The target is a plasmid stabilization protein from Planctomycetia.

Target sequence: MKPTTLHEDAEAELCQALEYYAGQRPGLDGEFRREFEEALKRIRENPLTYAVEDDDGVRYCPLRRFPYTLVYVDLNDCVWVAAMAHQHRRPRYWAIRRPSV

Starting nanobody, numbered sequentially along the chain: QVQLQESGGGLVQAGGSLRLSCAVSGSSFSDLLLGWYRQAPGKQREFVASITRGGNTFYRDSVKGRFTISRDNAKNTVYLQMNSLKPEDTAVYYCNAWNPLRIDTGGPKNYWGQGTQVTVSS

Modelled complex:
């Protein structure tokens, strides 16, 4: 099973979401962490679970209870997460992001 | 097993400064998302600050400009520099470490320290 990696801006988006939910209700950031971990497990175990929608290799794994989507690409050496995208962000705002070596 | 040990708490006058440290053992420190939370008597634990592996930082609004989180990967330590302290900053401060990418090992992914008391007197 190949590793998963996060773009640095996706990691920042993850932490920003955790900050936000921690401020909304005690324990909600913990619920968000668990949903992120469950989503990451799904795409790591089967990267092809979600279809490519735009002929660019990019796939979308939505969280169940939070308005966020893991934006990822199934690369030869890893499953690369390009974004933790809030549903109200501009479509494809992460498109300039590139995996690091 | 990841273990977290906070230090650097104490009693300080309002307007003063403290630097908290959290030593992390038992895991690859550079893979961790690190943070500080606090809990005052009778209140829920609240977020204070966090830092990504790449050094991006996030702060509770009430501490922005006064507190600085940093990490030293060579020493496996995360710090919270607290300046211009106010009585409302009085709390037990907890170090938090999370490895969001260790979903396939079955072990714990989210770790907490024992806490260090910070008391700010007027």

All structures here are computer models, and the effects on binding are predicted from them, not measured.

## Mutant 1: D104G

Predicted affinity after D104G stands far below that of the starting nanobody, our first template. Asp104, in the binder's CDR3 loop, only grazes target Met1 and Arg44. With glycine there, the nanobody cannot be placed reliably on the target, a loss that such light contacts do not explain.

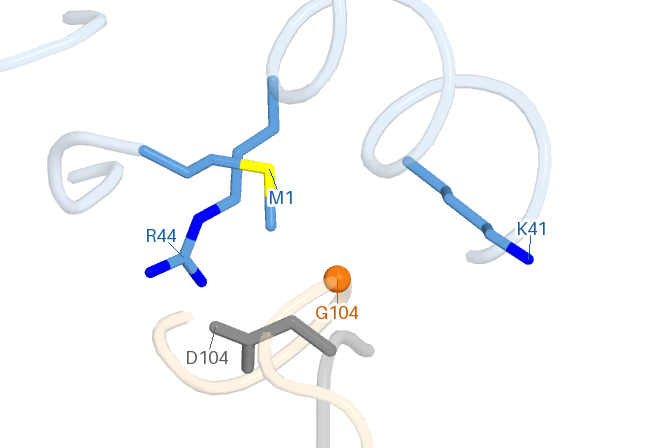
D104G, with the old residue in gray, the new one in orange, and target Met1, Lys41 and Arg44 in blue. Each close-up shows one of several predicted models, with close polar atoms joined by dashes; the discussion ignores those that don't recur across predictions.

## Mutant 2: D104Y

The D104Y mutant is expected to bind much less avidly than the template. A large aromatic ring replaces the small acid near target Met1 and Arg44, and no dependable model of the complex emerges.

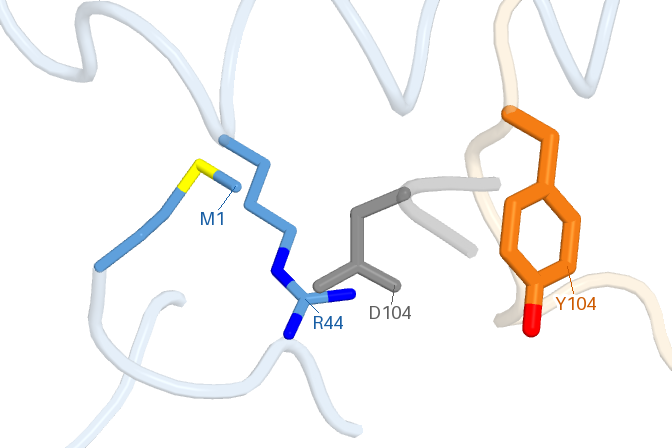
D104Y laid onto the template's pose, beside target Met1 and Arg44.

## Mutant 3: D104T

Binding is computed for D104T, which hurts it badly. Threonine is close to aspartate in size and still polar, yet the binding mode again becomes uncertain. Size alone is therefore unlikely to be the issue.

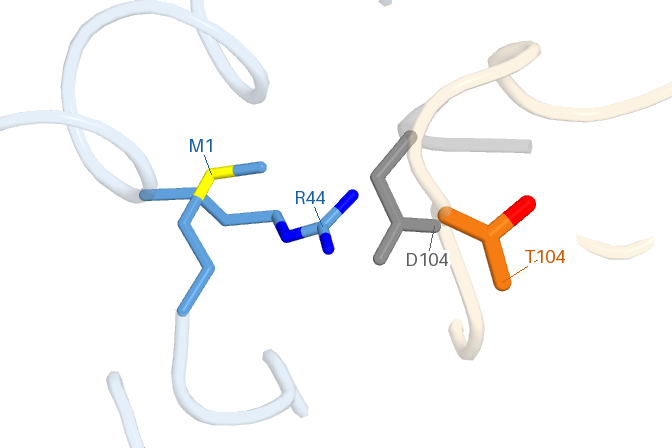
D104T with target Met1 and Arg44.

## Mutant 4: D104L

Taken on its own, D104L is predicted to disfavor binding strongly. Hydrophobic leucine also leaves the nanobody without a clear position. Aspartate may help shape CDR3 in this particular template, but its faint contact with the target cannot settle the question.

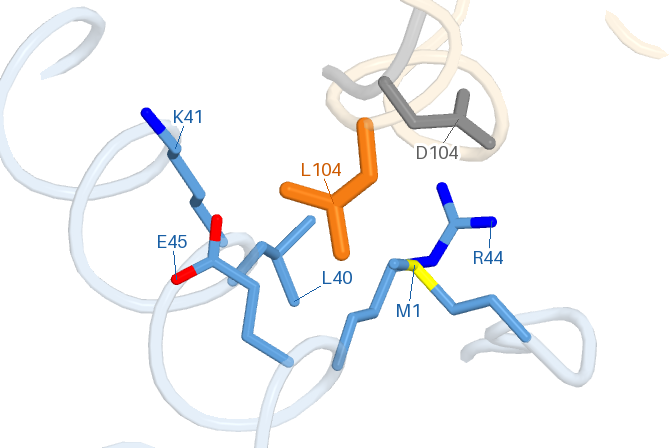
D104L among target Met1, Leu40, Lys41, Arg44 and Glu45.

## Mutant 5: T52Y

Modelled affinity after T52Y falls far below the template's. Binder Thr52, in CDR2, rests against Glu11 and Cys15 on a target helix, whereas the mutant has no trustworthy fit. A site suited to threonine probably lacks room for a tyrosine ring.

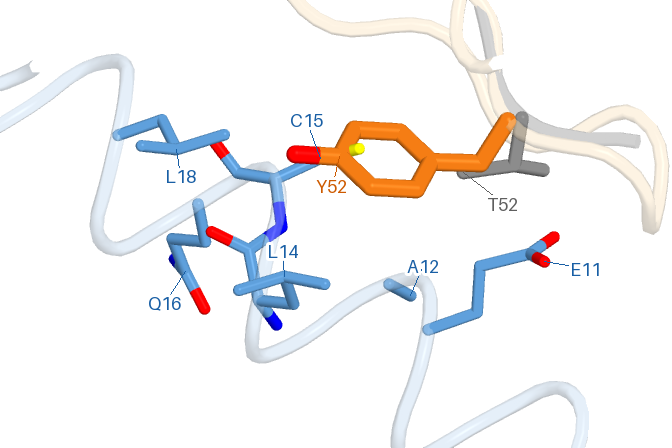
T52Y superimposed on the template's pose, near target Glu11, Cys15 and their helical neighbors.

## Mutant 6: F58Y

The F58Y mutant is predicted to hold the target far more weakly than the template does. Phe58 of CDR2 lies across target Ala12, Cys15, Gln16 and Glu19. Tyrosine adds only a hydroxyl, yet no convincing complex results. That group may be crowded, or may lose its contact with water without finding a hydrogen-bond partner.

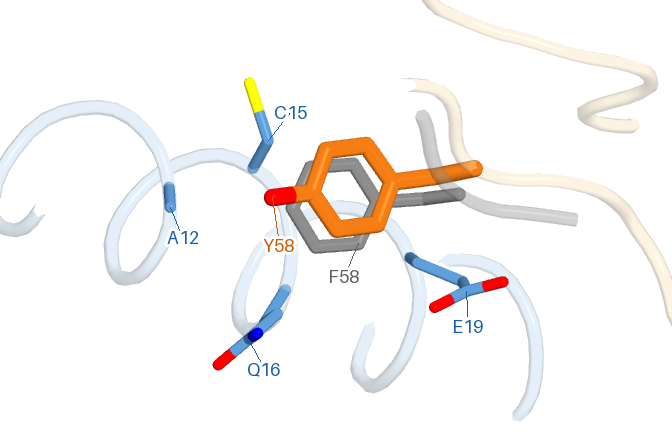
F58Y against target Ala12, Cys15, Gln16 and Glu19.

## Mutant 7: L101K

The L101K swap hurts computed binding. In CDR3, Leu101 touches target Leu6 and makes a backbone hydrogen bond to target Arg44; lysine gives up both and leans on target Thr5. Elsewhere, binder Tyr59 gains a backbone hydrogen bond to target Glu19, while binder Arg53 loses its own to target Glu11. A charged side chain seems a poor substitute beside the target's hydrophobic leucine.

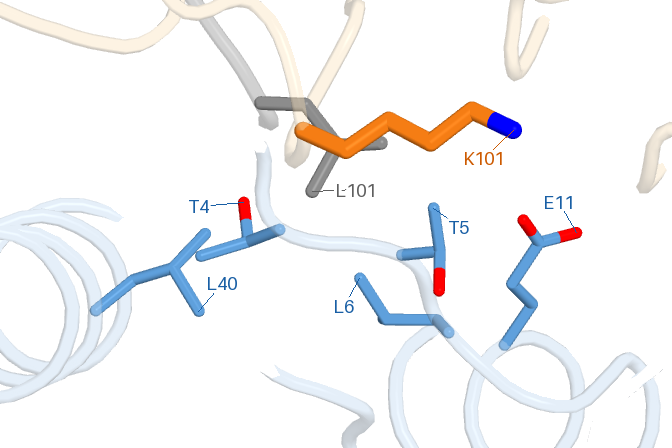
L101K with target Thr4, Thr5, Leu6, Glu11 and Leu40.

## Mutant 8: G54P

By itself, G54P appears highly unfavorable in the prediction. Gly54 of CDR2 only brushes target Glu11, but with proline the nanobody finds no well-defined position. Glycine permits backbone angles that proline forbids, so the swap may distort the loop carrying binder Thr52 and Arg53.

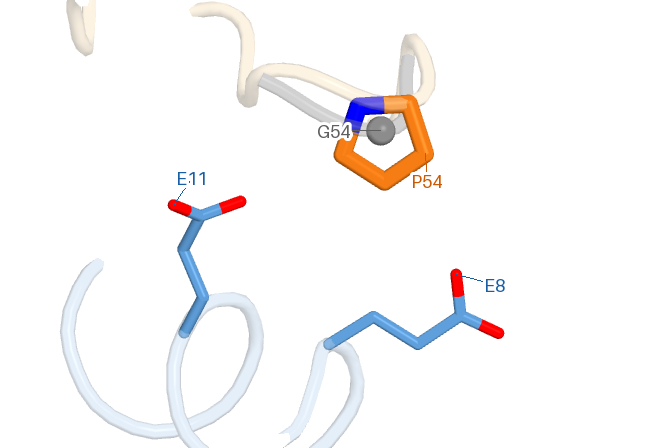
G54P near target Glu8 and Glu11.

## Mutant 9: L33I

Predicted affinity after L33I stands far above that of the template. At this CDR1 position, leucine and isoleucine both sit against target Glu11 and Cys15, so a change of partners cannot account for the gain. Isoleucine branches closer to the backbone and may fit the helix more snugly or steady the binder locally. This mutant becomes the template.

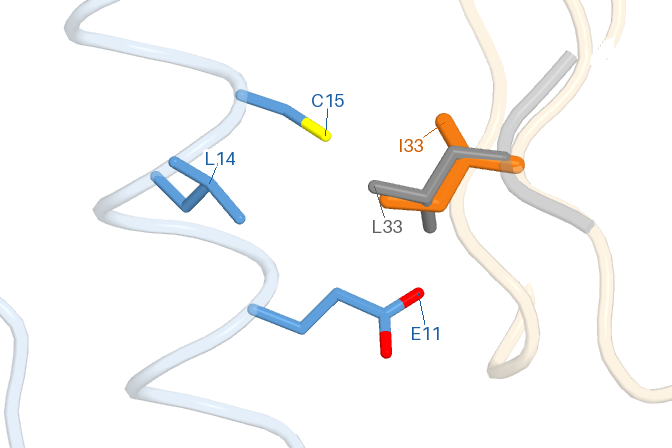
L33I facing target Glu11, Leu14 and Cys15.

## Mutant 10: T52Y

With Ile33 now present, the T52Y mutant is expected to bind far less avidly than the template. The nanobody docks differently: where Thr52 meets target Glu11 and Cys15, Tyr52 lies against target Leu18, Glu19 and Ala22, hydrogen bonding to the target's Asp29 and Leu18 backbone. The shift again suggests that the ring does not fit the original site. New hydrogen bonds need not mean a better interface.

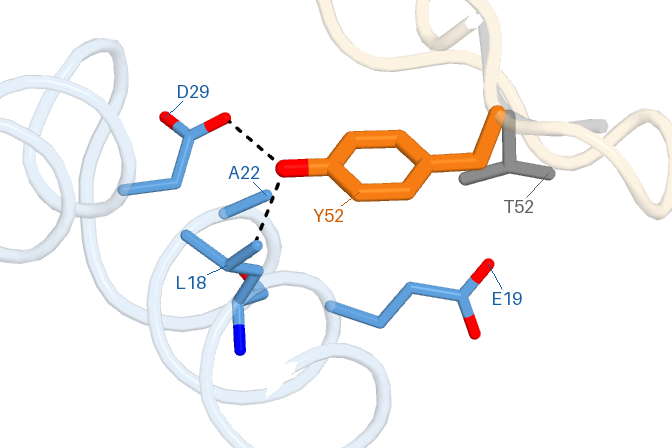
T52Y with the template laid onto the new pose, beside target Leu18, Glu19, Ala22 and Asp29.

## Mutant 11: R53Y

Binding is modelled for R53Y, which damages it severely. Arg53 of CDR2 presses against target Glu11, forming both a salt bridge and a backbone hydrogen bond with it. The mutant cannot be positioned with any certainty, plausibly because neutral tyrosine cannot replace that charge pairing.

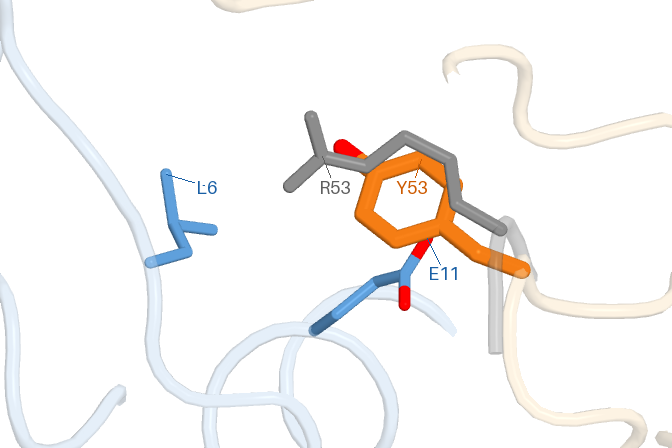
R53Y with target Leu6 and Glu11.

## Mutant 12: W98D

Taken alone, W98D is predicted to weaken binding greatly. Trp98 of CDR3 spans target Leu14, Leu18, Arg33, Phe36 and Glu37, and hydrogen bonds to the last. Aspartate yields no reliable complex. It likely leaves the hydrophobic patch uncovered while bringing a negative charge near target Glu37.

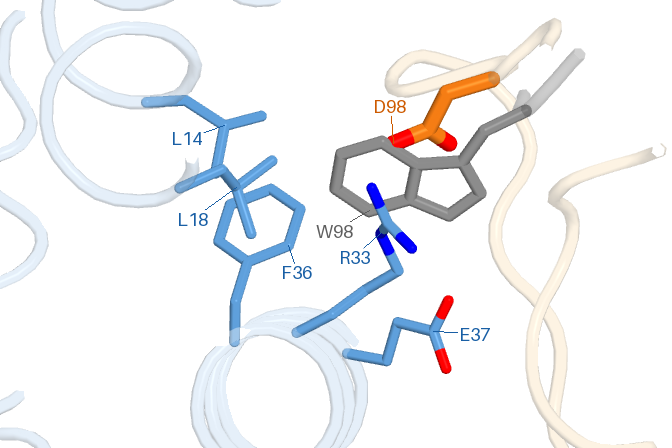
W98D amid target Leu14, Leu18, Arg33, Phe36 and Glu37.

## Mutant 13: P100V

Computed affinity after P100V rises above the template's. Pro100 of CDR3 contacts target Phe36; valine keeps that contact and also reaches target Leu6. Binder Arg53 gains a hydrogen bond to the backbone of that leucine, while binder Leu101 and Ile103 lose their packing on target Leu6 and Lys41, respectively. Removing the proline ring may let the loop settle better on this nonpolar surface. The swap joins L33I in the template.

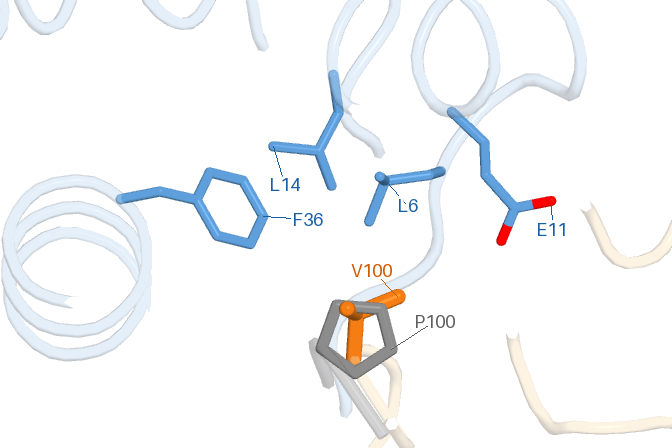
P100V with target Leu6, Glu11, Leu14 and Phe36.

## Mutant 14: W98K

The W98K mutant is expected to bind much more weakly than the template. Lysine could in principle pair with target Glu37, but tryptophan's broad contacts give way to an unresolved binding mode. Since both charges fare poorly at binder position 98, the large aromatic surface is probably what matters.

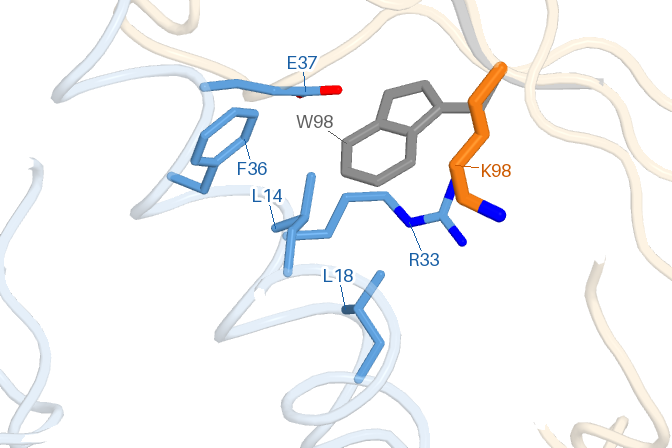
W98K overlaid on the template's pose, with target Leu14, Leu18, Arg33, Phe36 and Glu37.

## Mutant 15: N110V

The N110V swap hurts predicted binding. Asn110, late in CDR3, lies against target Arg33 and hydrogen bonds to it, whereas valine scarcely reaches it. Valine's side chain cannot accept a hydrogen bond from arginine, a likely reason for the decline.

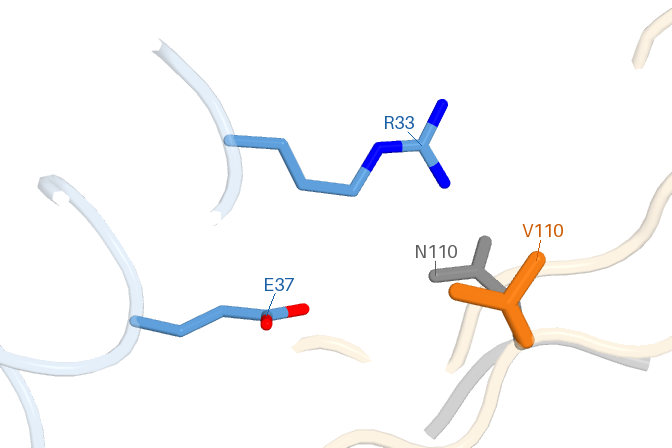
N110V beside target Arg33 and Glu37.

## Mutant 16: D104G

On the template carrying Ile33 and Val100, D104G appears to favor binding in the model. Binder Asp104 now rests on target Arg44, while glycine only skims target Met1, Lys41 and Arg44. The new contacts arise elsewhere in CDR3: Leu101 makes a backbone hydrogen bond to target Arg44, and Lys109 meets target Glu37. Glycine's flexibility may let this version of the loop adjust, and the swap is kept.

The same swap is strongly unfavorable in mutant 1. Its effect thus depends on L33I, P100V or both, though these mutants do not show which.

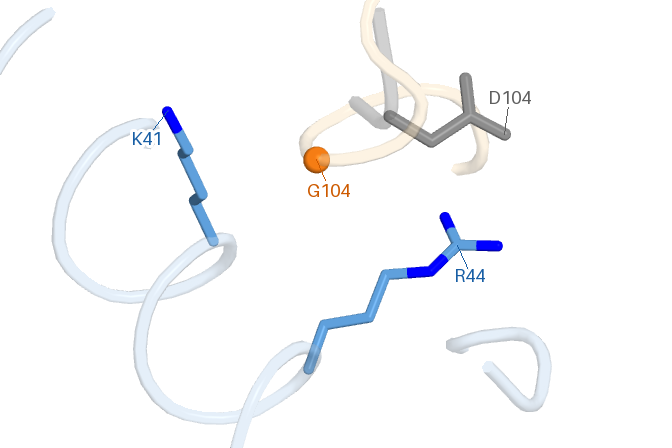
D104G next to target Lys41 and Arg44.

## Mutant 17: F58K

Predicted affinity after F58K lies far below that of the template. Binder Lys58 still touches target Cys15, Gln16 and Glu19 and adds a hydrogen bond to Gln16, but it loses target Ala12. Together with F58Y, this suggests that the helix surface prefers a flat, wholly nonpolar ring.

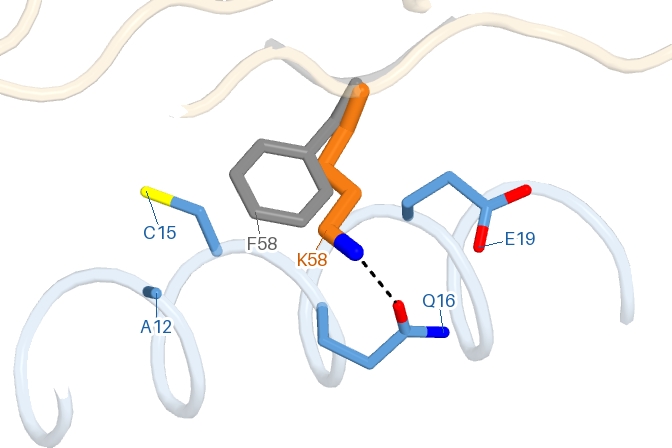
F58K across target Ala12, Cys15, Gln16 and Glu19.

## Mutant 18: I33Y

The I33Y mutant is predicted to bind far less avidly than the template. Tyrosine preserves the CDR1 contacts with target Glu11 and Cys15 and hydrogen bonds to Glu11, while binder Asn96 gains a hydrogen bond to target Arg33. However, binder Arg53 loses its backbone hydrogen bond to target Glu11. The bulky ring may disturb the fit of neighboring CDR2.

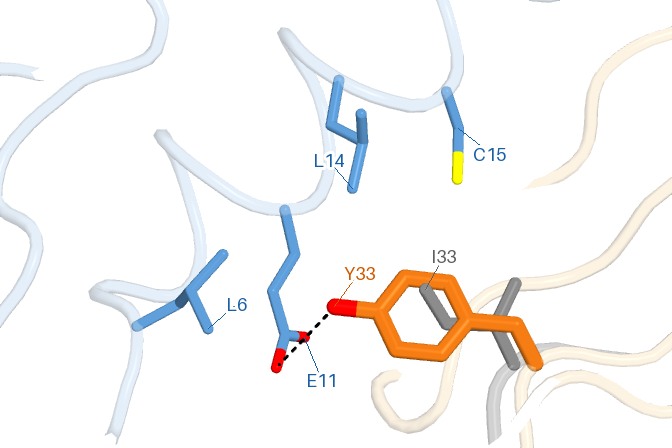
I33Y with target Leu6, Glu11, Leu14 and Cys15.

## The final design

The best design is L33I + P100V + D104G. Its interface is modelled with confidence, and it is predicted to bind far better than the starting nanobody.

Final sequence: QVQLQESGGGLVQAGGSLRLSCAVSGSSFSDLILGWYRQAPGKQREFVASITRGGNTFYRDSVKGRFTISRDNAKNTVYLQMNSLKPEDTAVYYCNAWNVLRIGTGGPKNYWGQGTQVTVSS

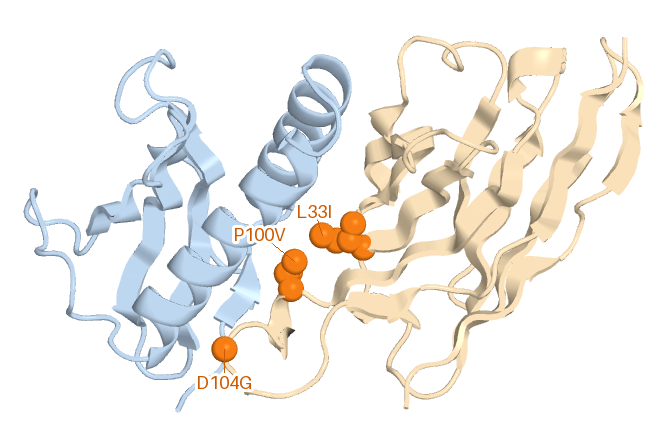
The final complex, with the target in pale blue, the binder in pale orange, and the residues changed from the start as orange spheres.

Along the target helix bearing Glu11 and Cys15, the predictions favor compact, beta-branched binder residues, Ile33 and Thr52, with positive Arg53 paired to target Glu11 and the nonpolar ring of Phe58 lying alongside. The target's hydrophobic patch of Leu14, Leu18 and Phe36 is best served by the binder's large aromatic Trp98, with Val100 adding a small nonpolar contact. Binder Leu101 is preferred to lysine, and target Arg33 calls for a hydrogen-bond acceptor such as binder Asn110.

Within the binder, the predictions argue against tyrosine at 33, 52, 53 or 58, lysine at 58, either charge at 98, and proline in place of Gly54. They favor glycine at 104 only in the design that already holds Ile33 and Val100, so a rejected swap can deserve another test once the template changes.